# Tuning a nanobody against a Synechococcales cAMP phosphodiesterase

Target, a cAMP phosphodiesterase from Synechococcales (possibly just one domain): MRWFGWVVAAPMALGLSSAVQAQQAQKEPATDQQLFLYQGMGANVTCNLVLQGVPFTKAFPAAVNMVSGAIAFGHDSTIIQSGKPVKLDPQQLQNGAAIGIAGSVSNSCGKEFKGADKTEIDKLTAQIKQSIQAAPKP

Starting nanobody (VHH): QVQLVESGGGLVQPGGSLRLSCVDSRSNLRLYIKNWYRQAPGKERELVAALYQGGGTDYADSVKGRFTISRDNAKNTVYLQMRDLKPEDTAVYYCNLMDAWLLEATPWGQGTQVTVSS

Co-folded model of the target and the binder:
Amino acid sequence: MRWFGWVVAAPMALGLSSAVQAQQAQKEPATDQQLFLYQGMGANVTCNLVLQGVPFTKAFPAAVNMVSGAIAFGHDSTIIQSGKPVKLDPQQLQNGAAIGIAGSVSNSCGKEFKGADKTEIDKLTAQIKQSIQAAPKP
Amino acid sequence: QVQLVESGGGLVQPGGSLRLSCVDSRSNLRLYIKNWYRQAPGKERELVAALYQGGGTDYADSVKGRFTISRDNAKNTVYLQMRDLKPEDTAVYYCNLMDAWLLEATPWGQGTQVTVSS
Repeated sequence: MRWFGWVVAAPMALGLSSAVQAQQAQKEPATDQQLFLYQGMGANVTCNLVLQGVPFTKAFPAAVNMVSGAIAFGHDSTIIQSGKPVKLDPQQLQNGAAIGIAGSVSNSCGKEFKGADKTEIDKLTAQIKQSIQAAPKP
Repeated sequence: QVQLVESGGGLVQPGGSLRLSCVDSRSNLRLYIKNWYRQAPGKERELVAALYQGGGTDYADSVKGRFTISRDNAKNTVYLQMRDLKPEDTAVYYCNLMDAWLLEATPWGQGTQVTVSS
């Protein structure tokens, strides 16, 4: 018996399927479209909570944690920057989520904030501006 | 590397207007904080305006109500509309893009000179 060819075909196909499934199970870096989506979701939940009477000081940190958590657990804290994956530390995750959400809120429901909510978004915006000013020069 | 080219500066009388442009050779302006800075002679470079991904804006107190930052995604261009210009607005104006997550900005370009004098 020189050949048993019909015995080996199925294992080769299964091996290929396993490699594809393993690659699909790996966490991928967050794309720019995903980051924009997460930011928009964070701004939306912030706005809806404040509309329902939740103080901005409670709604905003919760939205920041939601977005930073999505990146941390969904993407192994990794984003694409200039075509390359970059792993973010917890503070960078918080800061980037905060900046993105604040930018969207201030352009939307934040225009209608009053009282303490207006004071807090104005304070946050001032802190973000200071961080942009203080960022390392190239 | 991102290449930014500032233009639209010039000599203008007090009370005049200018519109600065900053062209990005890449297509993804919506993914960055867009900033305008200025540097007057003998002074440090200062942030003048910021435009966030979600469309939120921020301005230096000295230019609020007079300057407007905007963008045109189709042209990959960031604008600074300057109105009611004053001699203290005289500076070289620079744009850059900043990644909000890393707080890393593009290198400075040549800038564009704005001179406000009678």

The site is mostly helical. Target L35, I71, I79, L88, L93 and G96 form a greasy pocket, with D32, F36 and Q81 nearby, and a second surface runs from I99 and G103 across to I128, K129 and I132. Numbering is sequential along each chain, with no antibody scheme.

Nothing here is measured in a lab: the structures and the effect of every mutation are computed predictions. Each design is compared with its parent, the best design up to that point.

## The CDR1 edge and the approach to the CDR3 tip

R30→V, in CDR1, leaves predicted binding unchanged. The arginine only grazes target Q33, while valine rests against target F36. That small hydrophobic contact brings no evident benefit, so the parent stays.

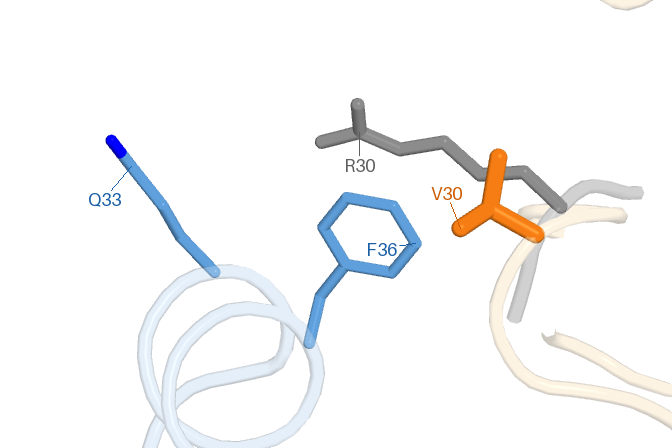
R30→V beside target Q33 and F36, with the old side chain gray, the new one orange and target residues blue. In every panel, a dashed line is a polar contact in that particular model; the description keeps to bonds found in a majority of the models.

D99→P, in CDR3, underperforms in silico by a wide margin and is dropped. Both residues pack against target Q81, but binder I33 loses target I99 and binder Y59 loses its backbone hydrogen bond to target K129. Proline may force a loop shape that seats the whole nanobody less well.

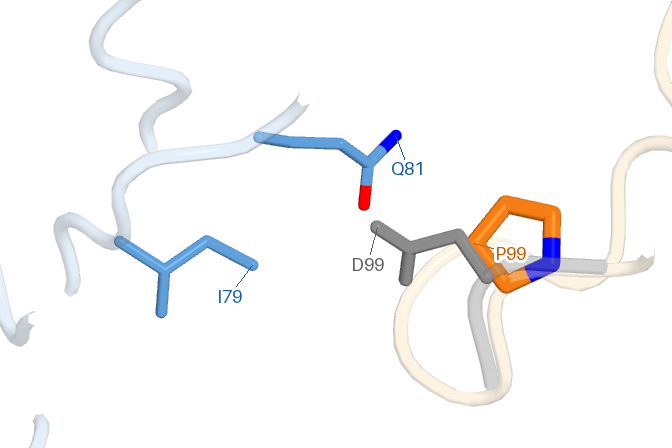
D99→P near target I79 and Q81.

With A100→P, one residue further along, predicted binding is improved. Alanine and proline both pack on target I99. Elsewhere, binder L31 gains target F36, and binder Y52 trades target G103 and I128 for K129. The ring plausibly stiffens CDR3 in a shape that suits the site. This design becomes the parent.

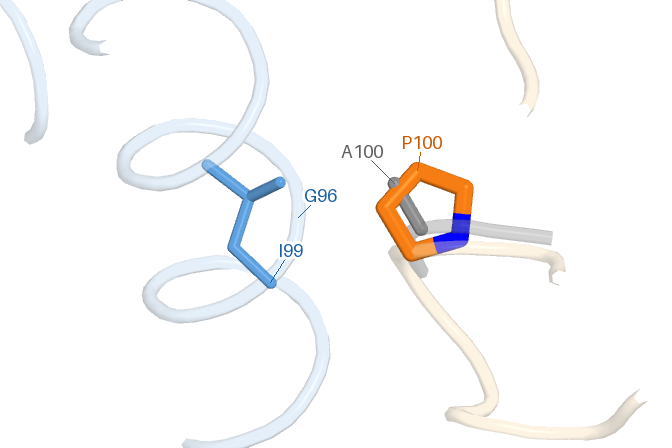
A100→P with target G96 and I99.

## CDR2 and the aromatic contacts

G55→E/G56→N, in CDR2, reduces predicted binding and is not kept. Both glycines lie lightly against target N107. The glutamate packs on it, while the asparagine only skims target S106, T125 and K129. Binder G54 loses its backbone hydrogen bond to N107, suggesting that the larger side chains disturb this turn.

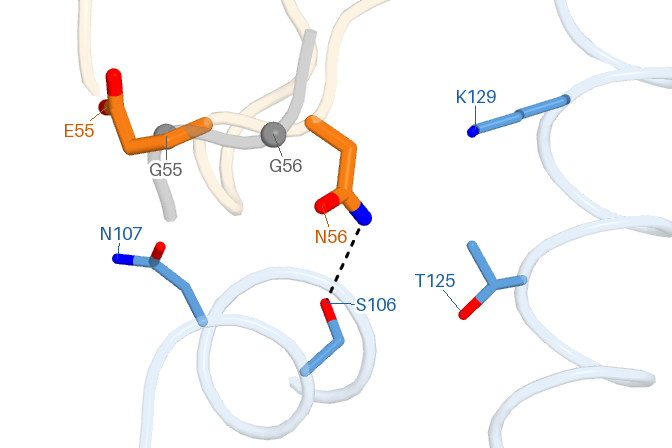
G55→E/G56→N near target S106, N107, T125 and K129.

D58→I/W101→Y outperforms the parent in silico and replaces it. In CDR2, isoleucine gives up a salt bridge to target K129 but packs along T125, I128 and K129, whose long aliphatic stem can partner a hydrophobic residue. At the CDR3 tip, tyrosine keeps tryptophan's contacts with target I71, I79, L88, L93 and G96, and adds A97. The pose also shifts, so neither mutation can claim the gain alone.

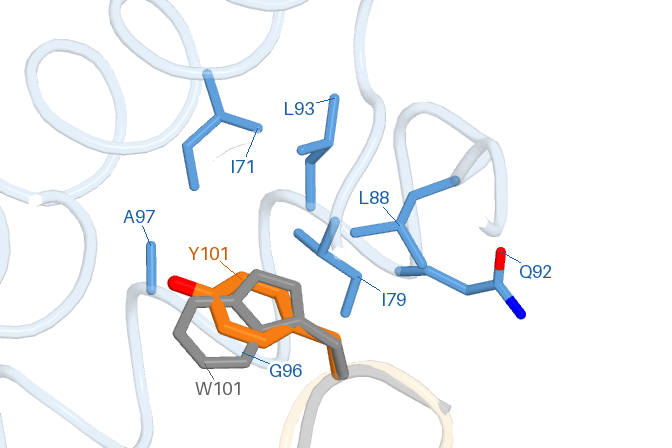
W101→Y among target I71, I79, L88, L93, G96 and A97.

Predicted binding is improved by L31→S/Y52→F. In CDR1, leucine simply packs on target D32, L35 and F36. Serine retains the latter two and hydrogen-bonds to D32 through both side chain and backbone, a natural match for a carboxylate. In CDR2, phenylalanine keeps target G103 and I128 and exchanges A102 for I99, a nonpolar setting with little obvious use for a hydroxyl. Either change could be responsible, and both carry forward.

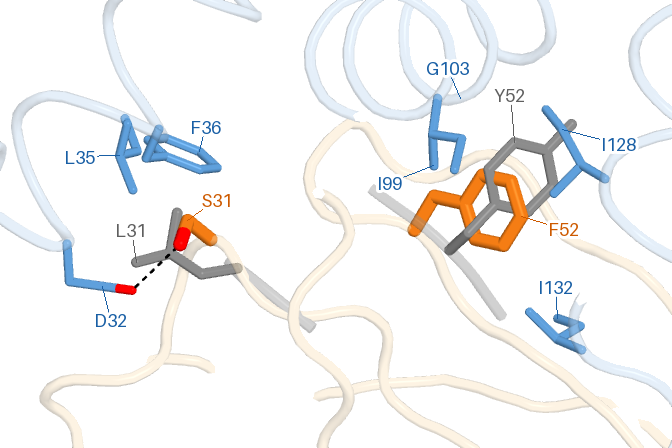
L31→S/Y52→F with target D32, L35, F36, I99, G103 and I128.

Y101→G/L103→D, both in CDR3, sharply reduces predicted binding and is discarded. The model cannot place this nanobody reliably, so there are no new contacts to read. Glycine removes the ring that fills the pocket, and aspartate puts a charge where leucine brushes target I99, S131 and I132. Both are plausible causes.

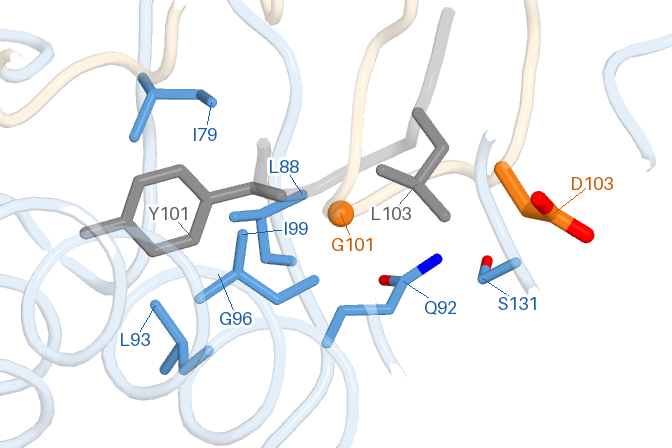
Y101→G/L103→D with target I79, L88, L93, G96, I99 and S131.

## Loop flanks, from D32 to P136

N28→G/L29→G makes no real difference to predicted binding, and the parent stands. Both original CDR1 residues have only glancing contact with target D32. G28 remains marginal and G29 adds a backbone hydrogen bond to D32, so these side chains seem dispensable.

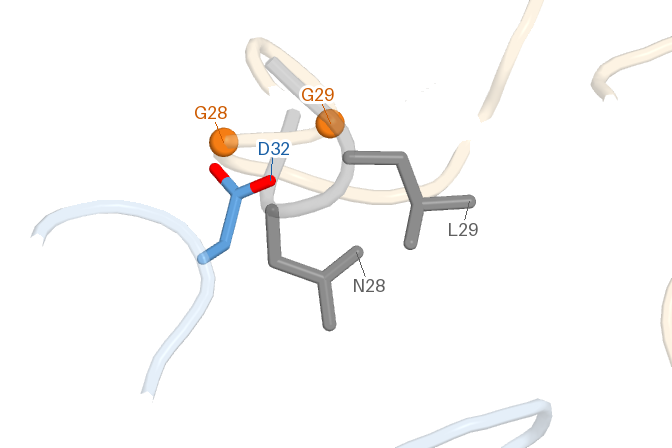
N28→G/L29→G next to target D32.

N96→W/D99→G, in CDR3, underperforms in silico and is set aside. Tryptophan packs on target P136, which asparagine hardly reaches, but glycine gives up most of the contact with target Q81. Binder M98 also loses target I132, and binder A105 loses P136. Added bulk may displace neighbours, or glycine may loosen the loop.

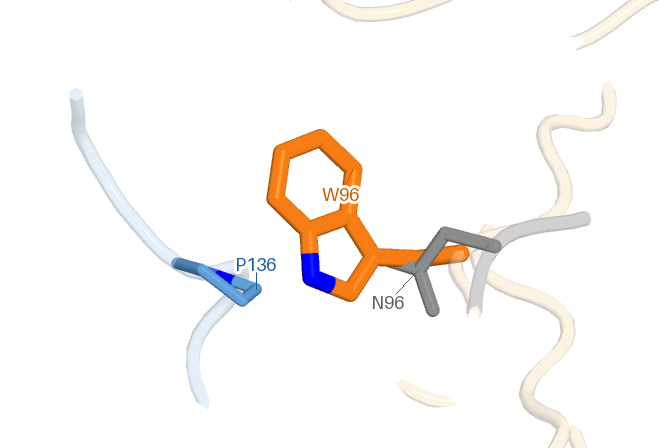
N96→W beside target P136.

For R30→Y/G56→S, predicted binding is reduced, so the parent is retained. Tyrosine reproduces arginine's backbone bond to target D32 and its packing on F36. Serine still bonds to target G103, but glycine's backbone-to-backbone link is gone, and binder I58 loses target I128. The CDR2 turn is the likelier culprit, though the pair doesn't isolate it.

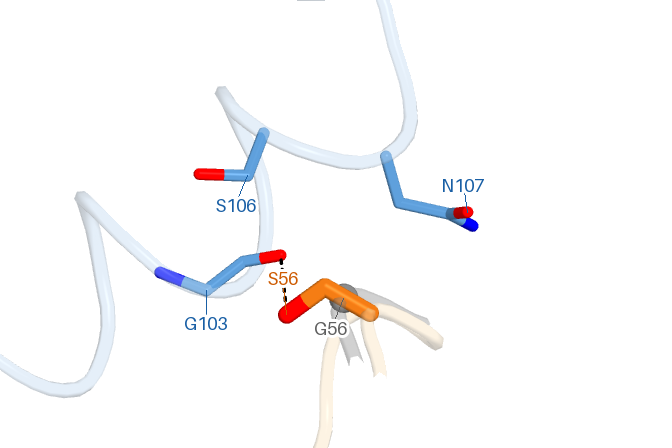
G56→S near target G103, S106 and N107.

N28→R performs on a par with the parent in silico and is not adopted. A salt bridge to target D32 might seem within reach, but arginine remains as peripheral as asparagine.

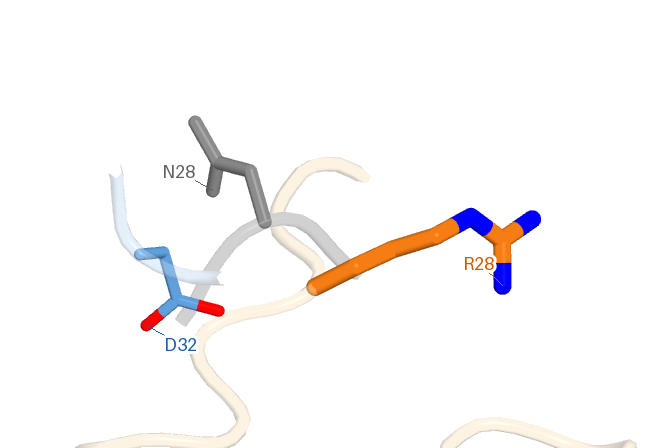
N28→R near target D32.

L103→P greatly reduces predicted binding and goes no further. Leucine's light contacts with target I99, S131 and I132 give way to an equally light one with P136. Over in CDR1, binder R30 and S31 lose their backbone bonds to target D32. So large a cost at a lightly contacting position suggests that it helps shape CDR3.

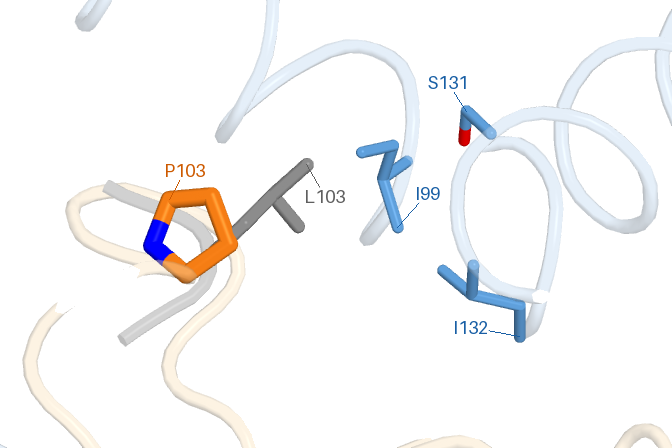
L103→P with target I99, S131 and I132.

Predicted binding is unchanged with D99→N, leaving the parent in place. The amide hydrogen-bonds to target Q81, where aspartate only packs. Binder Q53 gains bonds to target F36 and Q39, while binder G54 loses its bond to N107. The negative charge at binder position 99 appears unnecessary.

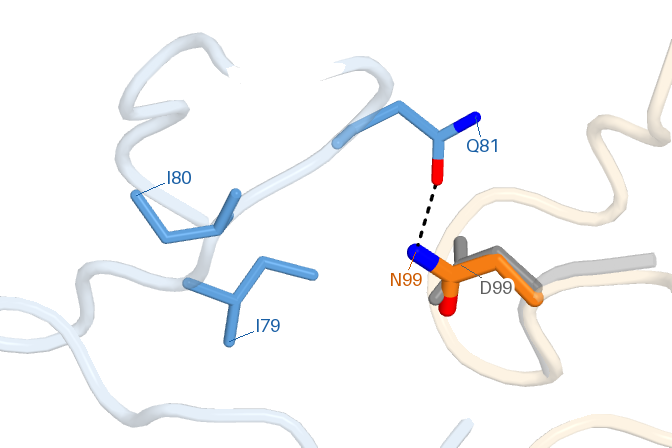
D99→N alongside target I79, I80 and Q81.

## The pocket and the D32 patch

Y101→F/L103→I underperforms the parent in silico and is not carried forward. Phenylalanine fills much the same pocket, exchanging target A97 for I79, and isoleucine settles on target A135. Binder R45 loses A135, and binder L47 loses its backbone bond with target Q133. Isoleucine branches close to the backbone and may reshape the loop.

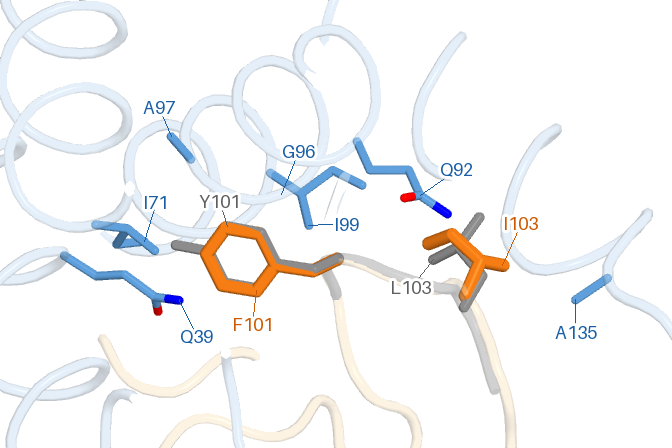
Y101→F/L103→I with target I71, G96, A97, I99 and A135.

R30→N/Y101→F holds predicted binding level, so the parent remains. Asparagine keeps the backbone bond to target D32 and the packing on F36, and phenylalanine makes the same pocket contacts as in the previous design. The tyrosine hydroxyl therefore looks optional, which points to L103→I as the likelier cause of that earlier loss.

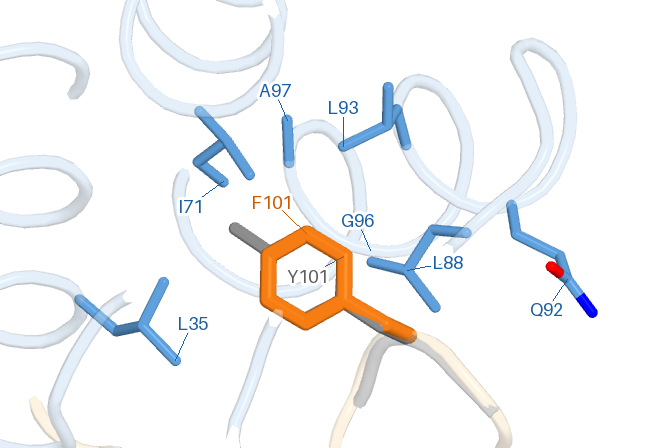
Y101→F among target L35, I71, L88, L93, G96 and A97.

With Q53→R/D99→R, predicted binding is essentially unchanged, and neither mutation is kept. In CDR2, glutamine packs on target F36 and Q39, whereas arginine keeps F36 and forms a salt bridge with D32. Binder R99 stays against target Q81 and bonds to S82. However, binder R30 and S31 lose their backbone bonds to D32, so the new interactions may merely replace old ones.

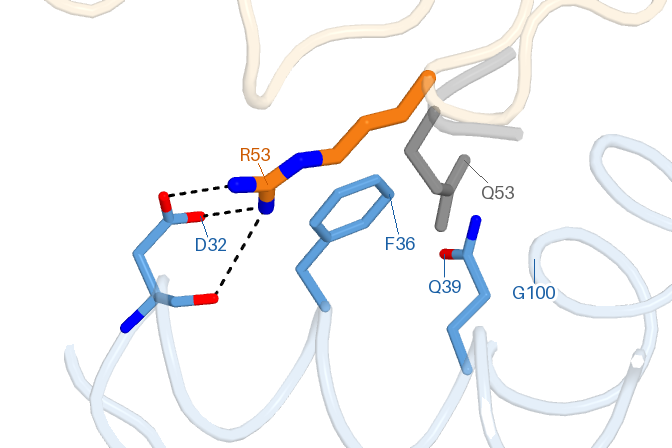
Q53→R with target D32, F36 and Q39.

S31→L/I58→D, which restores two starting residues, falls far below the parent in silico. Leucine packs on target D32, L35 and F36 without serine's hydrogen bonds. Aspartate touches target K129 without recovering its salt bridge, and loses T125 and I128. At least one of S31 and I58 evidently matters a great deal in this background.

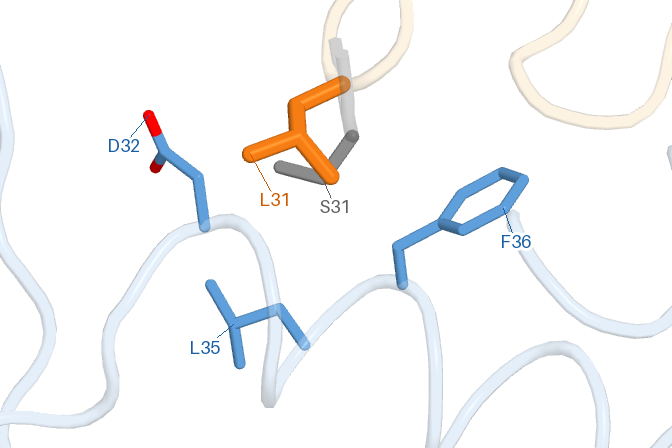
S31→L against target D32, L35 and F36.

## The resulting interface

The best design overall carries L31→S/Y52→F/D58→I/A100→P/W101→Y. It far outperforms the starting nanobody in silico, with a confidently modelled interface.

Its sequence: QVQLVESGGGLVQPGGSLRLSCVDSRSNLRSYIKNWYRQAPGKERELVAALFQGGGTIYADSVKGRFTISRDNAKNTVYLQMRDLKPEDTAVYYCNLMDPYLLEATPWGQGTQVTVSS

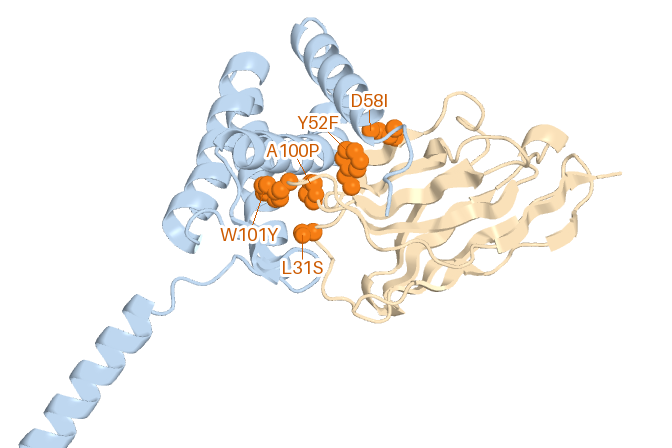
The whole complex, with the target pale blue, the binder pale orange and side chains that differ from the start as orange spheres.

The predictions favor an aromatic ring at binder position 101, tyrosine or apparently phenylalanine, in the pocket around target I71, L88, L93 and G96. Around it they favor proline at 100 against target I99 and leucine at 103, while binder L102 covers target V86 and L88.

On the flanks, they favor a small hydrogen-bonding residue at binder 31 facing target D32, and nonpolar residues at binder 52 and 58 along the surface around target I128. These arrived in pairs, so their individual shares are uncertain. Framework residues Y37, L47 and W108 hold target I132 through P138 in the model, though none is varied here.

Binder positions 28–30 look fairly tolerant, and 99 accepts asparagine, or arginine alongside R53. The changes to avoid are proline at 99 or 103 and, judging from paired mutations, stripping the ring from 101, other replacements of L103, and side chains at G56. Extra hydrogen bonds or salt bridges at the rim do not by themselves improve predicted binding.